# Substitutions in a nanobody against a Lokiarchaeota protein

The target was the dinitrogenase iron-molybdenum cofactor biosynthesis domain-containing protein from Candidatus Lokiarchaeota.

Target sequence: MEMKKMSRMIGVPSDGPDLSDQISEHFGHAHYFLGIKLIDHSYEKVFSIPNEGHSSCMEPVMNMKKREVTDMIVGGIGGRPFMGFNQVGINLHLGVQGKSVDDNVKLLLEGKLKPLNGPSCSGGTAQSHSH

Starting nanobody, numbered sequentially along the chain: QVQLVESGGGLVQPGGSLRLSCAASGFTGSFGFRGWYRQAPGKQRELVARFAGGIYTDYADSVKGRFTISGDNAKNTVYLQMNSLKPEDTAVYYCNAIRLIGGSGGDTYDYWGQGTQVTVSS

A model of the two together, with the target as the first chain:
């Protein structure tokens, strides 16, 4: 069954609360989660929530689902939150680190970001390395 | 100046196929939203197909399974493959492209082609 024709909601882990702030290097290091809604021929930020840390690793995933996020742009993500997003049906896209949230949203809409099909972080691998 | 130029329209029998192209000139960047609309005589312009990057592709119910939109970012070109054409598909087809400027309000520039006629008749 095809997804509805409705607007999409993009979630982005961010270093700050604004579209001009850089995306977080890692999902787990995010200071904020931004929500960007696709509207008729454009987009707008519709939420900015601080990451309070120390919650369960599933809390940010469930918060995104509750806010109707359909797609995430991440600079990197560990295995547990990656699996969590897949379980709730949120698509993941590999963002460009060093660029703003706004730049990454534009890149996504221009078809320039790759789908993320597995965890992506410099310290984490599927081999379960020591932390 | 940015110009969108449609091509590939024409006269075709029911059940036939056409491929429309929309080439952008005067612009070396990328578009975010790209699509095709159509307008039959005496009717309002309606969405046929639209896509945005890796997020979605959207089709009018009347063309699902028969039409396919695709793009070539390197050529700044959008295509509409139209198969199993019906007399009801007769219309002027317009290309639409949205240049994303960004900022907190999501500023854009909206471009339209001049249109290409598609006529499906027995």
């Amino acid at each position: 069954m095809e997804m509805k024709k409705m607007s999409r909601m993009i979630g982005v882990p961010s270093d700050g609360p604004d579209l001009s702030d850089q995306i977080s290097e890692h999902f787990g290091h995010a200071h904020y989660f931004l929500g960007i809604k696709l509207i008729d021929h454009s987009y707008e930020k519709v939420f900015s929530i601080p990451n309070e840390g120390h919650s369960s690793c599933m809390e940010p995933v469930m918060n995104m689902k509750k806010r109707e996020v359909t797609d995430m742009i991440v600079g990197g993500i560990g295995g547990r939150p990656f699996m969590g997003f897949n379980q709730v049906g949120i698509n993941l896209h590999l963002g460009v680190q060093g660029k703003s949230v706004d730049d990454n949203v534009k890149l996504l809409l221009e078809g320039k970001l790759k789908p993320l099909n597995g965890p992506s972080c410099s310290g984490g691998t599927a081999q379960s390395h020591s932390h | 100046q940015v110009q969108l130029v449609e091509s590939g329209g024409g006269l075709v029998q029911p059940g036939g196929s056409l491929r429309l192209s929309c080439a952008a000139s005067g612009f070396t960047g990328s578009f975010g939203f790209r699509g095709w609309y159509r307008q039959a005589p005496g009717k309002q312009r309606e969405l046929v197909a639209r896509f945005a990057g890796g997020i979605y592709t959207d089709y009018a119910d009347s063309v699902k399974g028969r039409f396919t939109i695709s793009g070539d970012n390197a050529k700044n070109t959008v295509y509409l493959q139209m198969n199993s054409l019906k007399p009801e598909d007769t219309a002027v087809y317009y290309c639409n492209a949205i240049r994303l400027i960004g900022g907190s309000g999501g500023d854009t520039y909206d471009y339209w082609g001049q249109g290409t006629q598609v006529t499906v008749s027995s």

All structures and effects on binding described here are computed predictions, plausible guesses rather than measurements.

## Trial 1: Y56D

Bearing Y56D, the binder was predicted to bind far less strongly than the starting design, which remained the parent sequence. Y56, in CDR2, had rested against target R8 and L38; with aspartate, no reliable binding pose emerged. A short, charged side chain probably could not replace the ring's broad contact with leucine and arginine.

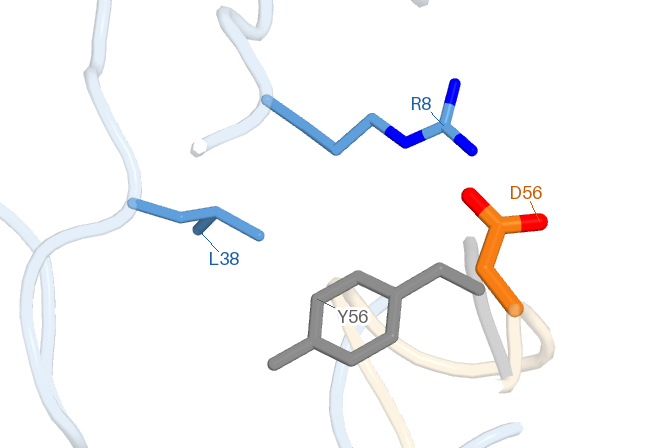
Y56D on the parent's pose, with the old side chain gray, the new one orange and target R8 and L38 blue. The close-ups each come from a single predicted structure, whose polar contacts are dashed; some don't hold up in repeat predictions, and the text doesn't count them.

## Trial 2: I98V, S104G and Y109E

These CDR3 substitutions made a tighter binder in the prediction, and all were carried forward. S104 had only grazed target L19, whereas G104 formed a backbone hydrogen bond to target D102, perhaps because glycine let the loop turn more freely. Binder I101 and G103 lost their backbone bonds to target K106 and D102, respectively. V98 kept the contact with target H41, and binder position 109 had no lasting contact before or after. No single substitution could be credited.

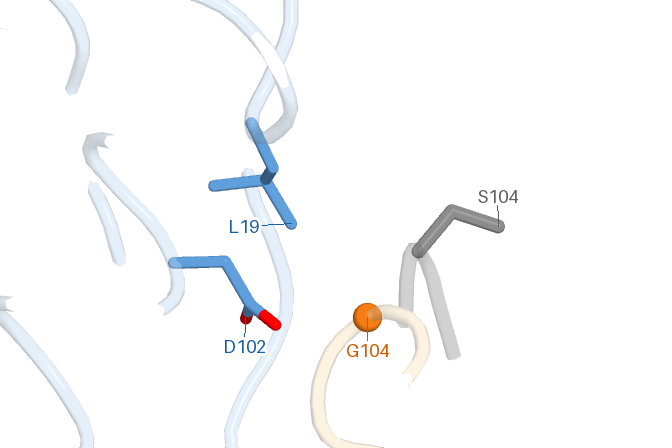
S104G with target L19 and D102.

## Trial 3: F33H, R50K and L100Y

With these substitutions, the modelled association deteriorated sharply, and the parent sequence stayed. F33 had lain against target H41, S42 and L109, R50 had hydrogen-bonded to the backbone of target D40, and L100 had contacted target Y43, K106 and L109. The binder shifted, and none of the replacements held a contact. Added polarity at 33 and 100, or the loss of arginine's branched hydrogen-bonding group, could each have contributed.

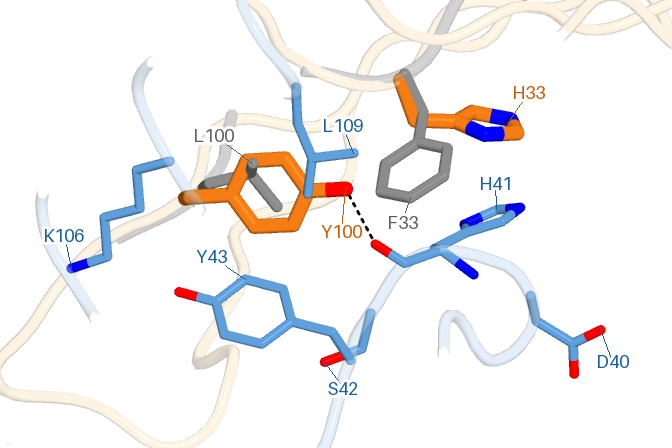
L100Y and F33H with target D40, H41, S42, Y43, K106 and L109.

## Trial 4: F31L, G53L and D110N

Grafting these onto the parent sequence greatly loosened its predicted grip, and they were dropped. G53 had shared a backbone-to-backbone hydrogen bond with target L109. In a shifted pose, L53 instead pressed against target M6, L38, L108 and L109. Binder D110N lost a hydrogen bond to target H41, binder S30 lost one to target K112, and position 31 stayed peripheral. The new hydrophobic contacts apparently did not make up for the disturbed arrangement.

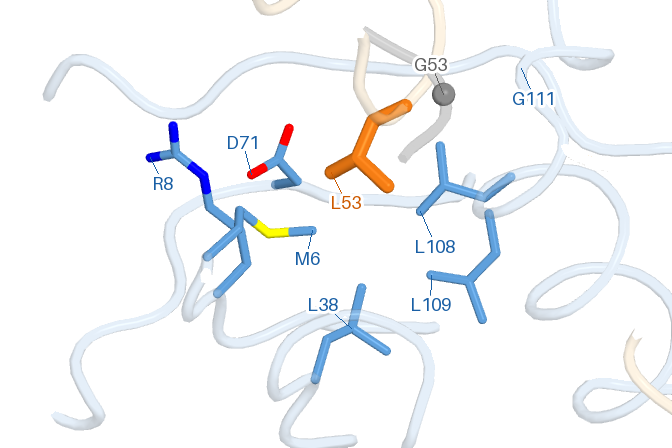
G53L with target residues including M6, L38, L108 and L109.

## Trial 5: G32R

Bearing G32R, the binder was expected to bind much less strongly, so glycine stayed. G32, in CDR1, had only brushed target L109 and E110, yet the variant could not be placed reliably. Although a nearby glutamate might seem to invite arginine, there may have been no room for it, or the loop may have needed glycine's backbone freedom.

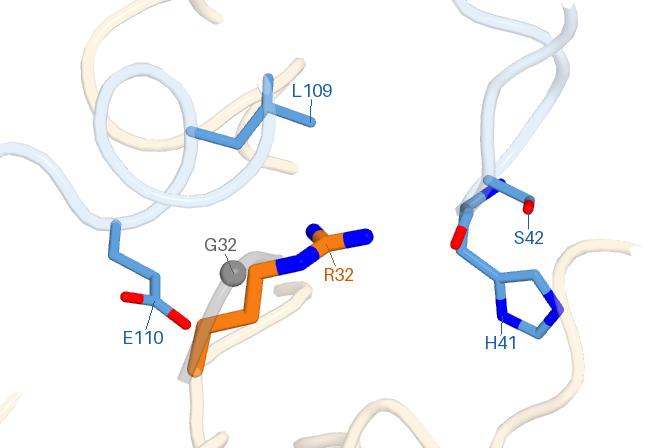
G32R on the parent's pose, with target H41, S42, L109 and E110.

## Trial 6: D58E, G106S and D107S

This set yielded a binder predicted to be tighter, which became the parent sequence. D58 had scarcely reached target K5, while E58, one methylene longer, lay against it and formed a salt bridge. Neither new serine held a steady contact. Elsewhere, binder I55 gained target I10 and L109, binder G102 gained a backbone hydrogen bond to target K106, and F33 lost target L109. The salt bridge was a plausible contributor, though this trial did not isolate it.

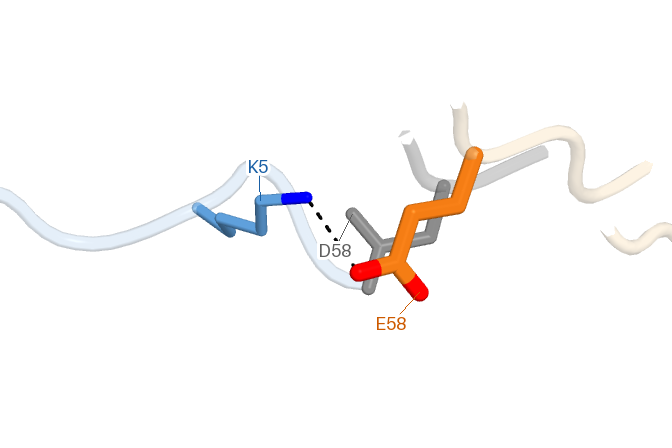
D58E with target K5.

## Trial 7: R50S, G53R and T108S

With these substitutions, the computed association weakened greatly, and none was kept. S50 lost arginine's hydrogen bond to the backbone of target D40. R53 touched target G111 in place of glycine's backbone bond to target L109, and S108 lost threonine's faint contacts. The pose shifted, possibly because two anchoring bonds disappeared together.

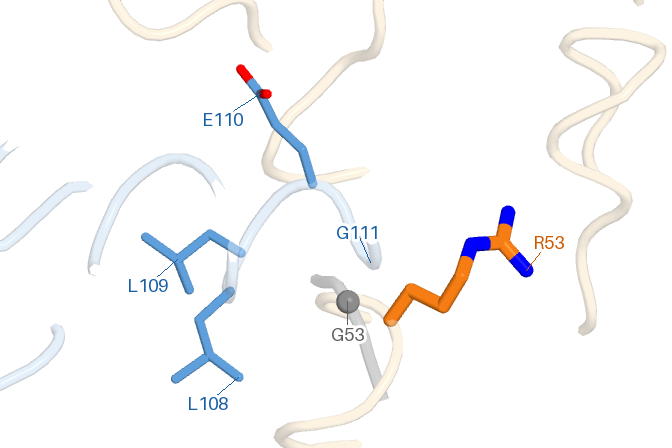
G53R with target L108, L109, E110 and G111.

## Trial 8: G53A

Grafting G53A alone onto the parent sequence loosened its modelled grip, so glycine was retained. Alanine merely skimmed target residues L108 to G111, and the backbone bond to target L109 was gone. That leucine also lost binder I55, though it gained binder F33 and A52. Leucine, arginine and alanine at 53 had now all lacked the bond, suggesting that the backbones met best with no side chain there.

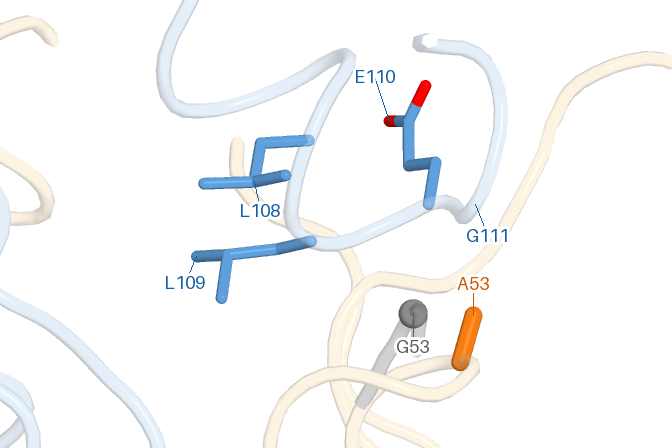
G53A with target L108, L109, E110 and G111.

## Trial 9: S30N, V98E and G104S

Bearing these substitutions, the binder was predicted to bind far more weakly and was set aside. In the parent sequence, S30 had hydrogen-bonded to target K112, V98 had rested on target H41, and the G104 backbone had bonded to target D102. The variant had no dependable pose to inspect. Placing a charge at the nonpolar position 98 was one possible cause among the three changes.

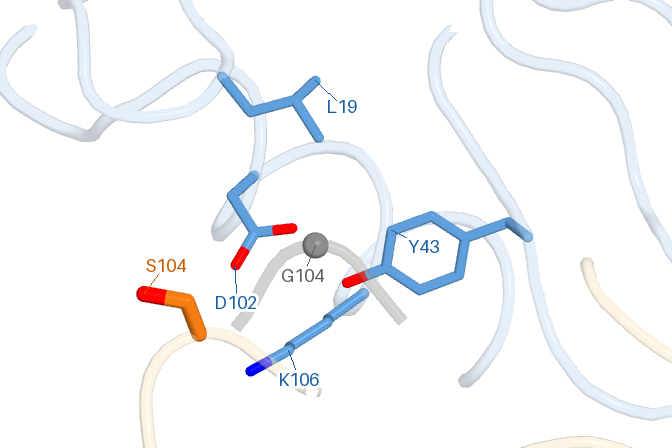
G104S on the parent's pose, with target L19, Y43, D102 and K106.

## Trial 10: F33L, G102P and G103L

These substitutions made a much looser binder in the prediction and were discarded. F33 had covered target L38, H41 and S42, whereas L33 met target M6. P102 touched target Y43 but lacked glycine's backbone bond to target K106. L103 gained target S42 and E44 and a backbone bond with target Y43. Meanwhile, binder L100 left target K106, and G104 lost its bond to target D102. The new contacts seemingly came at the expense of more useful ones.

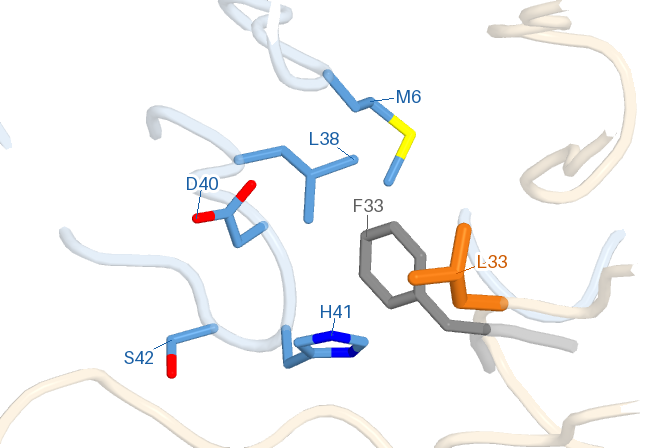
F33L with target M6, L38, D40, H41 and S42.

## Trial 11: F31N, I55Q and V98Q

With these substitutions, the predicted association deteriorated severely, leaving the parent sequence in place. I55 had nestled among target I10, D71, L108 and L109, with a backbone bond to target R8. V98 had contacted target H41, while F31 was marginal. No trustworthy pose remained, perhaps because polar amides are costly to bury where hydrophobic side chains once sat.

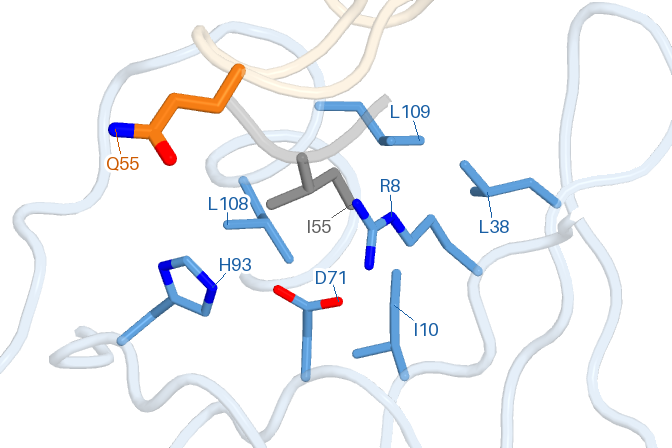
I55Q on the parent's pose, with target residues including R8, I10, D71, L108 and L109.

## Trial 12: Y56W

Grafting Y56W onto the parent sequence weakened its computed grip, and tyrosine stayed. Tryptophan kept target R8 and L38 and added target M6. However, binder I55 lost target L109, and CDR3 rearranged its backbone bonds, losing the one from G105 to target Y43. Together with Y56D, this suggested that the site preferred a ring, but that a larger one disturbed other contacts.

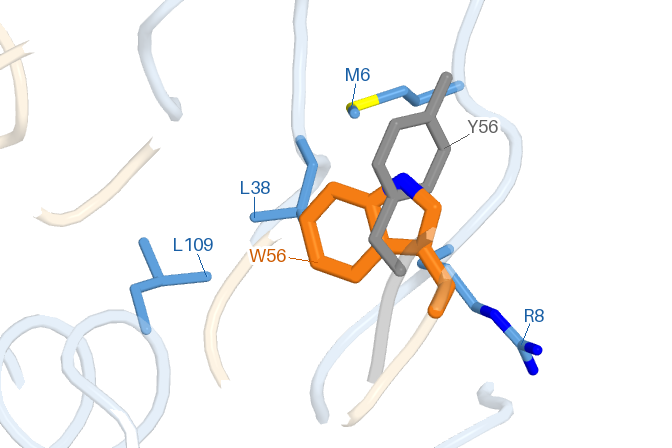
Y56W with target M6, R8, L38 and L109.

## Trial 13: E58K

Bearing E58K, the binder was expected to bind less strongly, so glutamate was kept. The salt bridge to target K5 vanished, K58 found no steady partner, and binder I55 lost target I10 and L109. Since two lysines repel, this single substitution supported the inference that a negative charge was useful here.

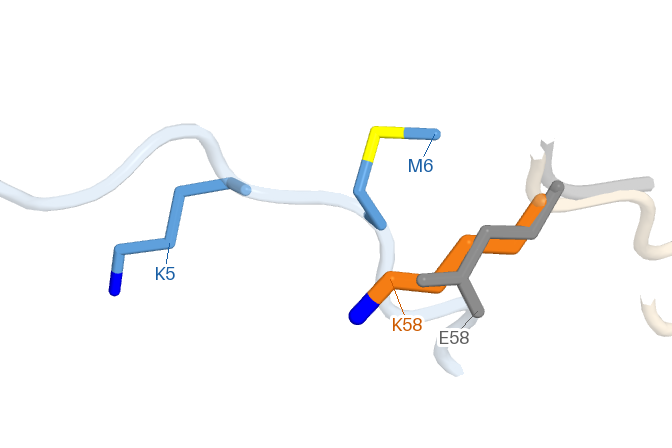
E58K with target K5 and M6.

## Trial 14: G102Y

G102Y was predicted to make the binder tighter and entered the parent sequence. Glycine had offered a backbone bond to target K106. Tyrosine instead lay across target D103, K106 and E110 and hydrogen-bonded to E110. These residues occupy successive turns of a helix, a surface that probably suited a flat ring with a polar tip. Binder G105 and S106 gained backbone bonds to target K106 and S42, respectively, while G104 lost its bond to target D102.

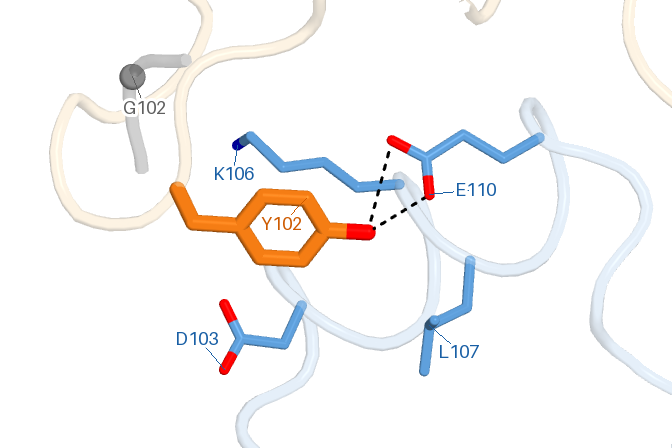
G102Y with target D103, K106, L107 and E110.

## Trial 15: F33K, I55L and I101V

With these substitutions, the modelled association fell off steeply, and none was carried forward. F33 had contacted target L38, H41 and S42, I55 had fitted against target I10, D71 and L108, and I101 had only grazed target K106. The variant could not be confidently positioned. Trading a ring for a charge at 33 was a likely culprit, but altered branching at 55 could also have mattered.

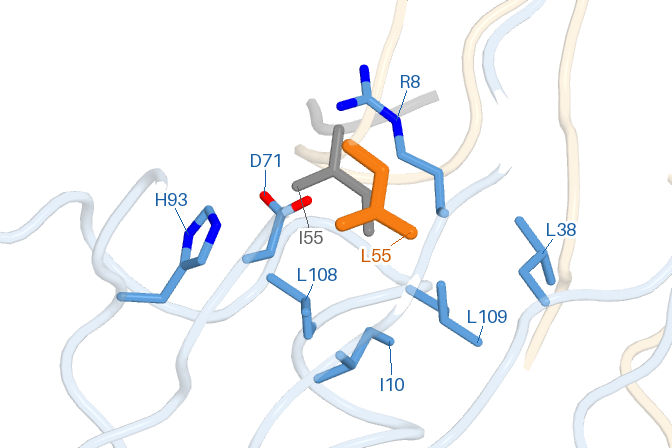
I55L with target residues including R8, I10, D71 and L108.

## Trial 16: G105M

Grafting G105M onto the parent sequence loosened its predicted grip, and glycine remained. The G105 backbone had bonded to both target Y43 and K106; methionine kept only the K106 bond and added no packing of its own. Binder F33 exchanged target L38 for L109, and I55 lost target I10. Glycine may have allowed the loop to reach both partners.

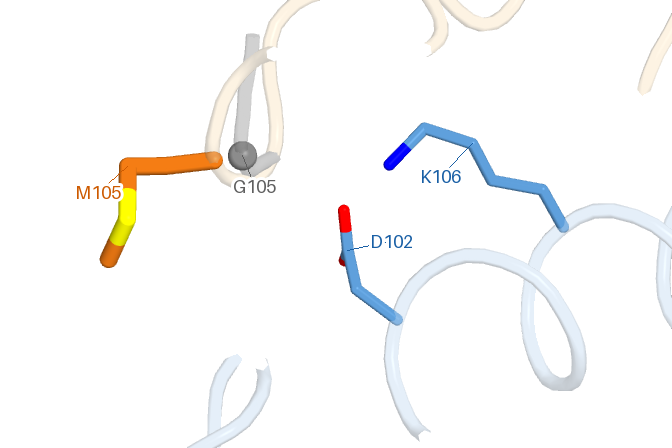
G105M with target D102 and K106.

## The final design

The best design came from trial 14 and was predicted to bind far better than the start. It carried D58E, I98V, G102Y, S104G, G106S, D107S and Y109E.

Final sequence: QVQLVESGGGLVQPGGSLRLSCAASGFTGSFGFRGWYRQAPGKQRELVARFAGGIYTEYADSVKGRFTISGDNAKNTVYLQMNSLKPEDTAVYYCNAVRLIYGGGSSTEDYWGQGTQVTVSS

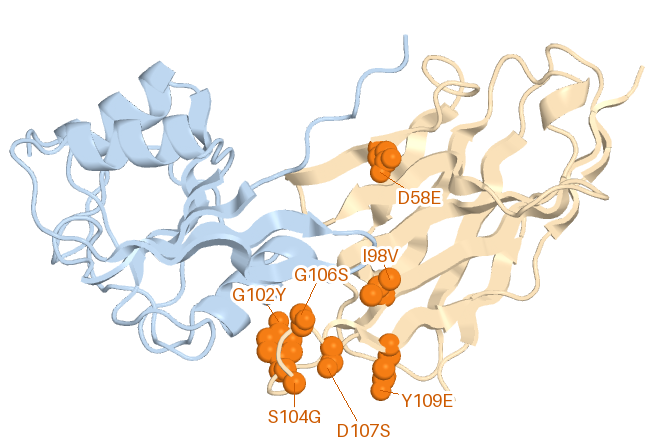
The whole final complex, with the target pale blue, the binder pale orange and side chains that differ from the start as orange spheres.

## What this target wants from a binder

In CDR2, the predictions favored glycine at 53 for backbone pairing with target L109, tyrosine at 56 against target R8 and L38, and glutamate at 58 opposite target K5. In CDR3, they favored tyrosine at 102 along the target helix and glycine at 105. Single substitutions supported each of these preferences.

With less certainty, grouped substitutions favored keeping the binder's hydrophobic contacts: F33 and V98 on target H41, I55 on target I10 and L108, and L100 on target K106 and L109. Binder S30, Y37, R50 and D110 supplied polar contacts with target K112, H41 and D40.

The predictions argued against adding side chains at binder positions 32, 53 and 105, placing a positive charge at 58, and making the hydrophobic contacts polar. Extra bulk helped at 102, but elsewhere new contacts often accompanied weaker predicted binding when existing backbone hydrogen bonds were lost.